# Designing a minibinder against ribosomal protein uL29

How can a small protein grip a surface where greasy side chains sit beside a row of arginines? Nonpolar groups favor burial, whereas charged groups need water or polar partners. This site on bacterial uL29, a protein of the large ribosomal subunit, posed both problems.

Target sequence: MKTSEIRELTTAEIVEKIDNANEELVRMKMNHAVSPLDNPLRIRHTRRDIARLQTELRKRQLEEK

Starting binder, 85 residues: SLSPAERAALEFLFKVGGGPVSAAEFREGIRDMSREERIESLEFLLRAYEKDIEELKDSDDEDDREDLEDLRSDRELVKKLLAEQ

A model of the two together, with the target as the first chain:
């Protein structure tokens, strides 16, 4: 997900996307235990999306002034 | 089905963040493996990095360019570690 797209989200939408991305990580881990992943670096991509979303969320929390 | 080396490589990917991986992180991830397992895990990771680099190499997007830089850094560390085995 692009950084410019994240800036356009509401804070509630950012929280929702973080929750959804964490659920996806759980599914990838369970599928790895049962069936192989198509692209193993998808895990890394999803964590990068979460990190970008969390960075924007923290920035907004600090800017509440 | 995944080999033990491929499974170990995926478990490593679950531990690292979304940014570049340090040389220390790569060395820690393979420290307790046998030489044969290290080679197989590193070769699996190298193929995955090369696939992602190929998918992003022509993108003009700034976020993709940042990701590509990190992926190329990781690939070079994997190649270095393979040469050391």
């Amino acid at each position: 997900m692009k950084t410019s797209e994240i800036r356009e989200l509401t804070t509630a939408e950012i929280v929702e996307k973080i929750d959804n991305a964490n659920e996806e990580l759980v599914r990838m881990k369970m599928n790895h235990a049962v069936s192989p992943l198509d692209n193993p670096l998808r895990i890394r991509h999803t964590r990068r999306d979460i990190a970008r979303l969390q960075t924007e969320l923290r920035k907004r929390q600090l800017e509440e002034k | 089905s995944l080999s033990p080396a491929e499974r170990a490589a995926l478990e490593f990917l679950f531990k690292v963040g979304g940014g570049p991986v340090s040389a220390a992180e790569f060395r820690e991830g393979i420290r307790d493996m046998s030489r044969e397992e290290r080679i197989e895990s590193l070769e699996f990771l190298l193929r995955a990095y090369e696939k992602d680099i190929e998918e992003l190499k022509d993108s003009d997007d700034e976020d993709d360019r940042e990701d590509l830089e990190d992926l190329r850094s990781d690939r070079e560390l994997v190649k270095k570690l393979l040469a050391e085995q």

Initially, binder helices 1 and 3 covered the patch around target P40 and L41, while acidic helix 4 faced target R44, R48 and R52. A script chose mutations and applied each set to the running best. All structures and outcomes here were computed, and none was measured.

Mutant 1. Y49→L + D63→K ranked worse than the starting design. Binder Y49 had rested on target L41, while D63 had hydrogen-bonded to target T3 and lain against R52. The mutant could not be placed reliably. Lysine near an arginine may have been repelled, although losing the aromatic ring could also have mattered.

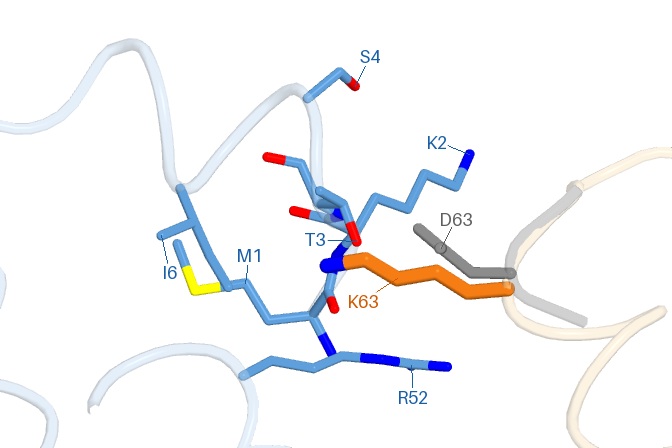
D63→K laid onto the earlier pose near target K2, T3 and R52, with the old side chain gray, the new one orange and target residues blue. These views use one predicted model apiece and draw its polar contacts as dashes; a bond that most other predictions lack is treated as absent in the text.

Mutant 2. L10→F + F14→I ranked about the same and was not kept. Binder position 10 retained target P40 but lost H32 and L37. Position 14 still touched target K29 and I43, traded M28 for H32, and lost its backbone hydrogen bond to R47. Binder G17 picked up that arginine, perhaps compensating.

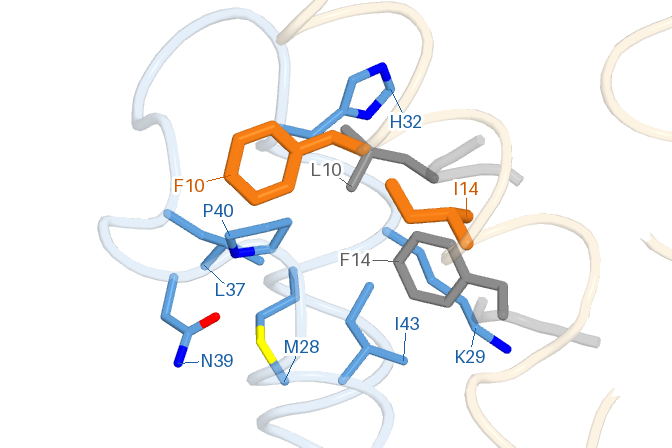
L10→F + F14→I beside target K29, H32, P40 and I43.

Mutant 3. With A48→Y + D67→Q, predicted binding was weaker. Binder A48 had sat against target P40 and L41, and D67 had formed salt bridges with target R48 and R52. Neutral glutamine cannot form such bridges, but no dependable complex emerged, and neither mutation could be singled out.

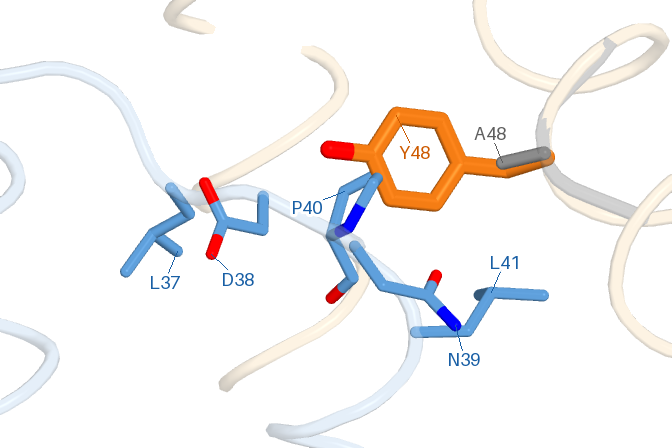
A48→Y superimposed on the earlier pose near target N39, P40 and L41.

Mutant 4. F14→A + A48→I ranked worse. The ring of binder F14, on helix 1, had covered target M28, K29 and I43. Alanine offers far less nonpolar surface, so lost packing was a plausible cause. The new arrangement was uncertain, however, and the branched isoleucine on helix 3 may have contributed.

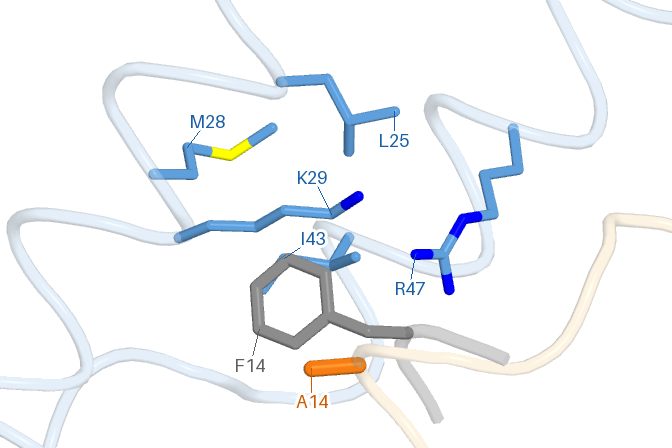
F14→A near target M28, K29 and I43.

Mutant 5. L13→V + F14→L weakened predicted binding. Binder L13 had touched target P40 and L41, adjoining the surface under binder F14. Shrinking both neighbors preserved their greasy character but may have left helix 1 fitting loosely. There was no trustworthy pose to confirm this.

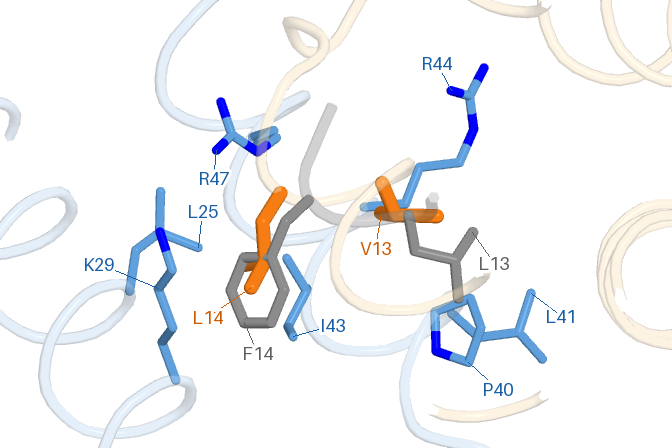
L13→V + F14→L near target K29, P40, L41 and I43.

Mutant 6. L10→K + E66→Q left the ranking essentially unchanged, so the starting design stayed. Binder K10 exchanged leucine's contacts for packing on target I43 and a hydrogen bond to the M28 backbone. Binder Q66 lost the salt bridge to target R52 and only grazed R48. Gains and losses may have balanced.

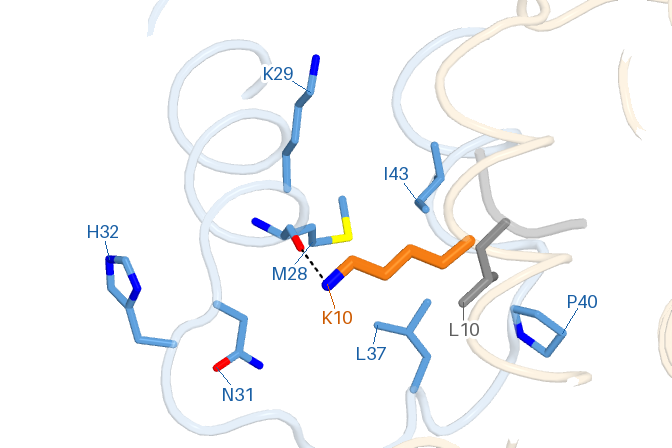
L10→K among target M28, H32 and I43.

Mutant 7. L2→Y + A48→W made little difference to predicted binding and was not carried forward. Binder Y2 kept target P36, lost H32 and hydrogen-bonded to the L37 backbone. Binder W48 spread across target D38, N39, P40 and L41. That tryptophan could fit argued against bulk at position 48 as the sole explanation for mutants 3 and 4.

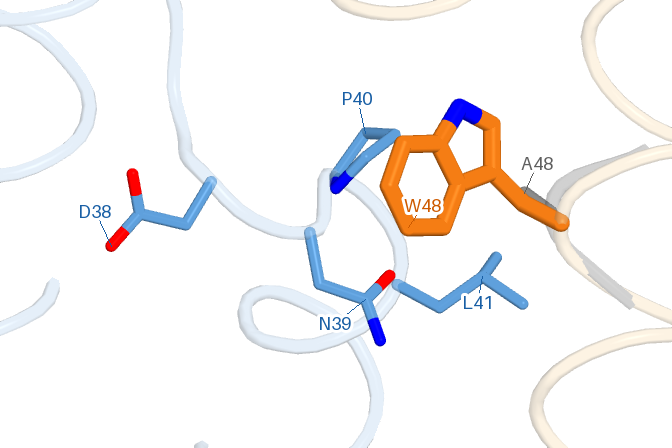
A48→W beside target D38, N39, P40 and L41.

Mutant 8. D63→E + L71→S ranked better and became the running best. On helix 4, the longer E63 kept its hydrogen bonds to target T3 and its packing on R52, and also reached K2. Binder L71 had merely brushed target L41 and R44, whereas serine hydrogen-bonded to R44. Both mutations plausibly suited this polar, basic surface. Elsewhere, binder E55 and L56 gained contacts with target N39 and H45, respectively, while some packing on P40 and L41 disappeared.

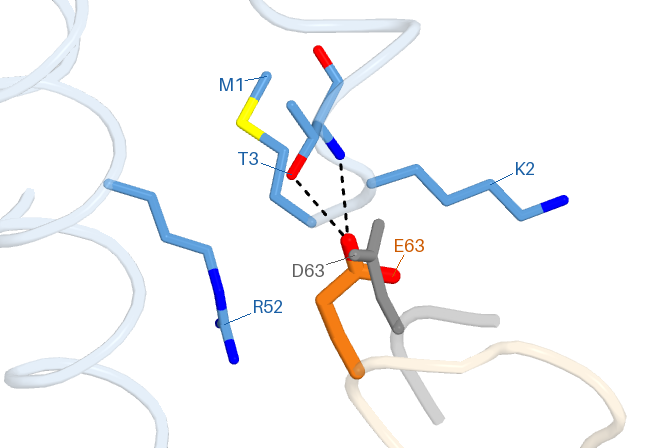
D63→E near target K2, T3 and R52.

Mutant 9. K51→R + D70→E ranked worse than the new running best. Binder R51 added hydrogen bonds to the backbone of target L37 and D38, and binder E70 kept the salt bridge to target R48. However, binder G19 lost its backbone bond to target R44, and binder L56 left target H45. The new side chains may have gained locally at a cost to the wider fit.

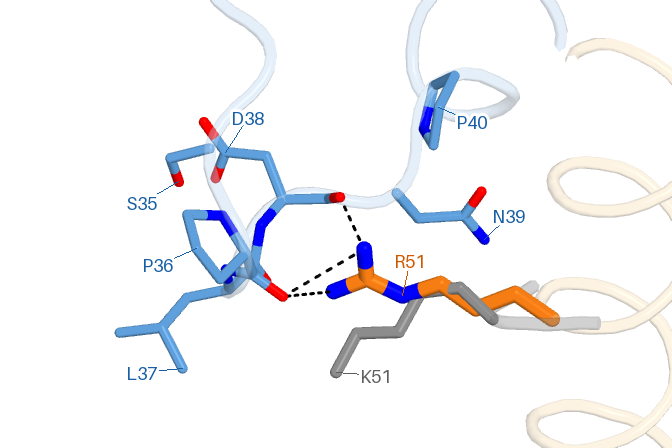
K51→R beside target L37, D38 and N39.

Mutant 10. For V16→D + D61→N, predicted binding was far weaker. Both positions lay in binder loops: the V16 backbone had bonded to target R47, and D61 had touched target K2. No reliable pose was found. Drawing a new carboxylate out of water, or removing one near a lysine, could each have been costly.

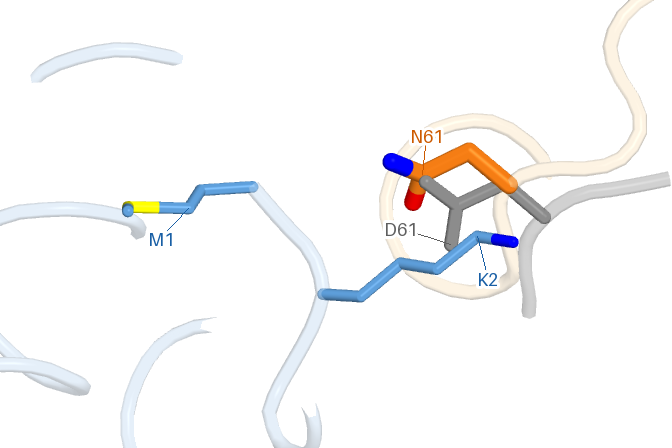
D61→N overlaid on the earlier pose near target M1 and K2.

Mutant 11. A48→M + D61→N ranked far worse. Binder A48 had contacted target P40, but the mutant's contacts could not be established. A second large drop involving D61→N suggested that the acid beside target K2 mattered, although that mutation was never tested alone.

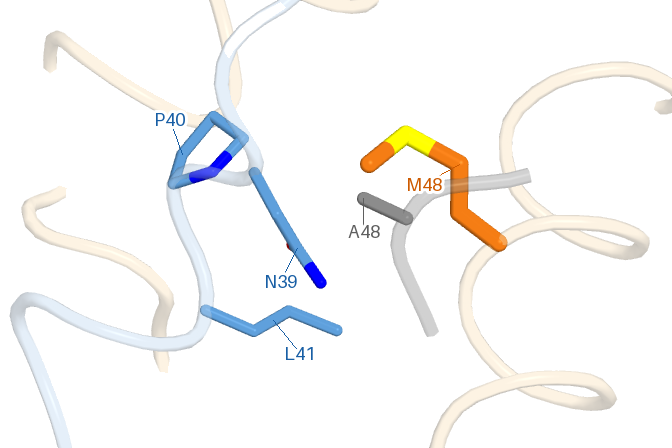
A48→M near target N39, P40 and L41.

Mutant 12. K51→H + D67→T gave weaker predicted binding. Binder H51 kept target N39 but lost D38. Binder T67 still lay against target H45 and R48, with a hydrogen bond replacing the salt bridge to R48. These modest differences did not reveal which mutation was responsible.

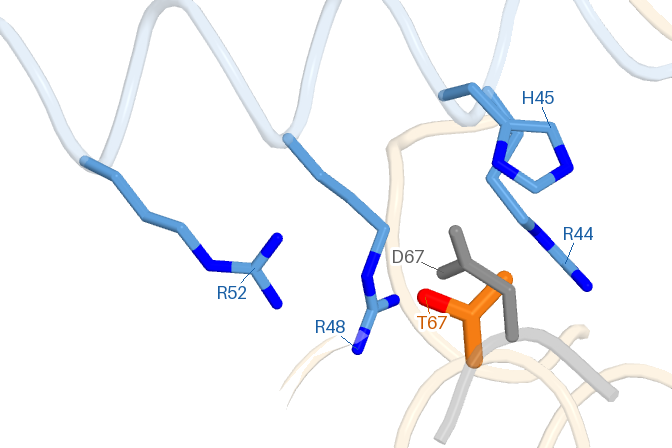
D67→T near target H45, R48 and R52.

Mutant 13. E55→M + D70→R ranked far worse. Binder E55 had hydrogen-bonded to target N39, and binder D70 had paired with target R48. The model gave no credible placement. Methionine removed a polar partner and arginine put positive charge on a helix that had faced arginines, so repulsion probably played a part.

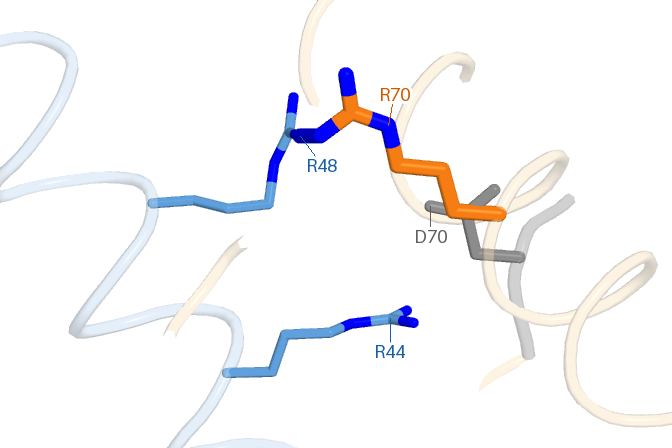
D70→R near target R44 and R48.

Mutant 14. Predicted binding was weaker with F14→M + L56→Y. Binder M14 kept target K29, I43 and R47 and added H32, while binder Y56 stayed on target H45. Binder D67 even gained polar contacts. The contacts explained the decline poorly, although the bond from binder G19 to target R44 vanished, as in mutant 9.

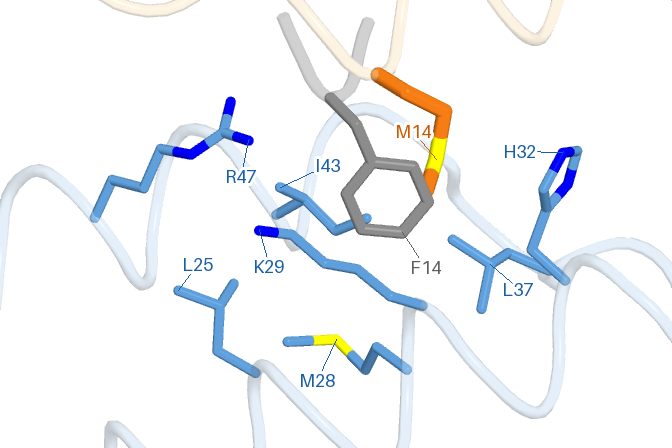
F14→M among target K29, H32, I43 and R47.

Mutant 15. K51→M + D67→N strengthened predicted binding and became the running best. Binder M51 kept target N39 but left D38. Binder N67 stayed on target H45 and replaced the R48 salt bridge with a hydrogen bond, while binder E55 gained a bridge to target R42. Removing a lysine near this basic target may have helped. Yet mutant 12 had made similar contacts and ranked worse, so side-chain shape may also have counted.

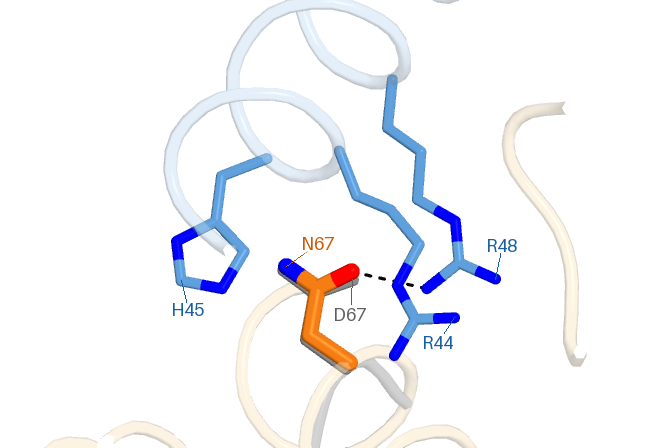
D67→N beside target R44, H45 and R48.

Mutant 16. L10→I + G18→I ranked better and was kept. Binder I10 held target H32 but released P40, which binder L13 and F44 now touched again. In the loop, I18 preserved glycine's backbone bond to target R48 and added packing on R47. Arginine has a nonpolar stem as well as a charged tip, which may explain why isoleucine suited this spot, though the two mutations were not separated.

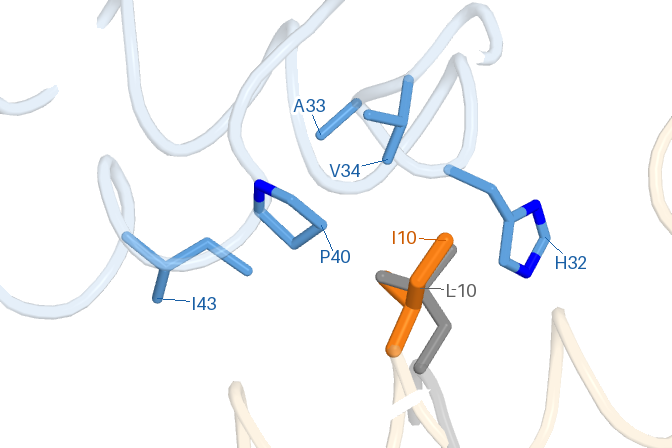
L10→I near target H32, P40 and I43.

Mutant 16 was the overall best, carrying L10→I + G18→I + K51→M + D63→E + D67→N + L71→S. It ranked far better than the starting design, and its interface was predicted with confidence.

Final sequence: SLSPAERAAIEFLFKVGIGPVSAAEFREGIRDMSREERIESLEFLLRAYEMDIEELKDSDDEEDRENLEDSRSDRELVKKLLAEQ

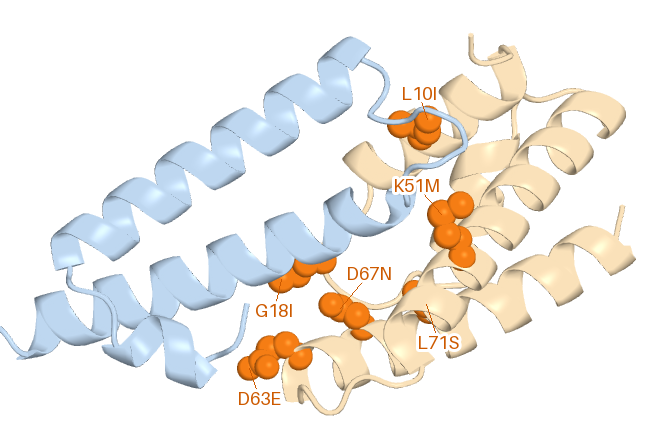
The final complex, with the target pale blue, the binder pale orange and side chains that differ from the start as orange spheres.

The predictions favored a binder with nonpolar packing beside a largely acidic helix. Binder F14 covered target M28, K29 and I43, while binder L13, F44, A48 and Y49 covered the patch at target P40 and L41. Phenylalanine was the safest choice at position 14, whereas position 10 accepted varied side chains. The loop after helix 1 offered backbone hydrogen bonds to target R44, R47 and R48, with packing from binder I18. Around target N39, the favored arrangement combined neutral binder M51 with the hydrogen-bonding acids D52 and E55.

Along the basic face, the predictions favored acids at binder positions 61, 63, 66, 70 and 74, with small, neutral hydrogen-bonding residues at 67 and 71. Because mutations came in pairs, each preference remained an inference. The changes to avoid, on this evidence, were positive charge at binder 63 or 70, loss of the acid at 61, shrinking 13 and 14 together, and extra contacts won at the expense of the backbone bond between binder G19 and target R44.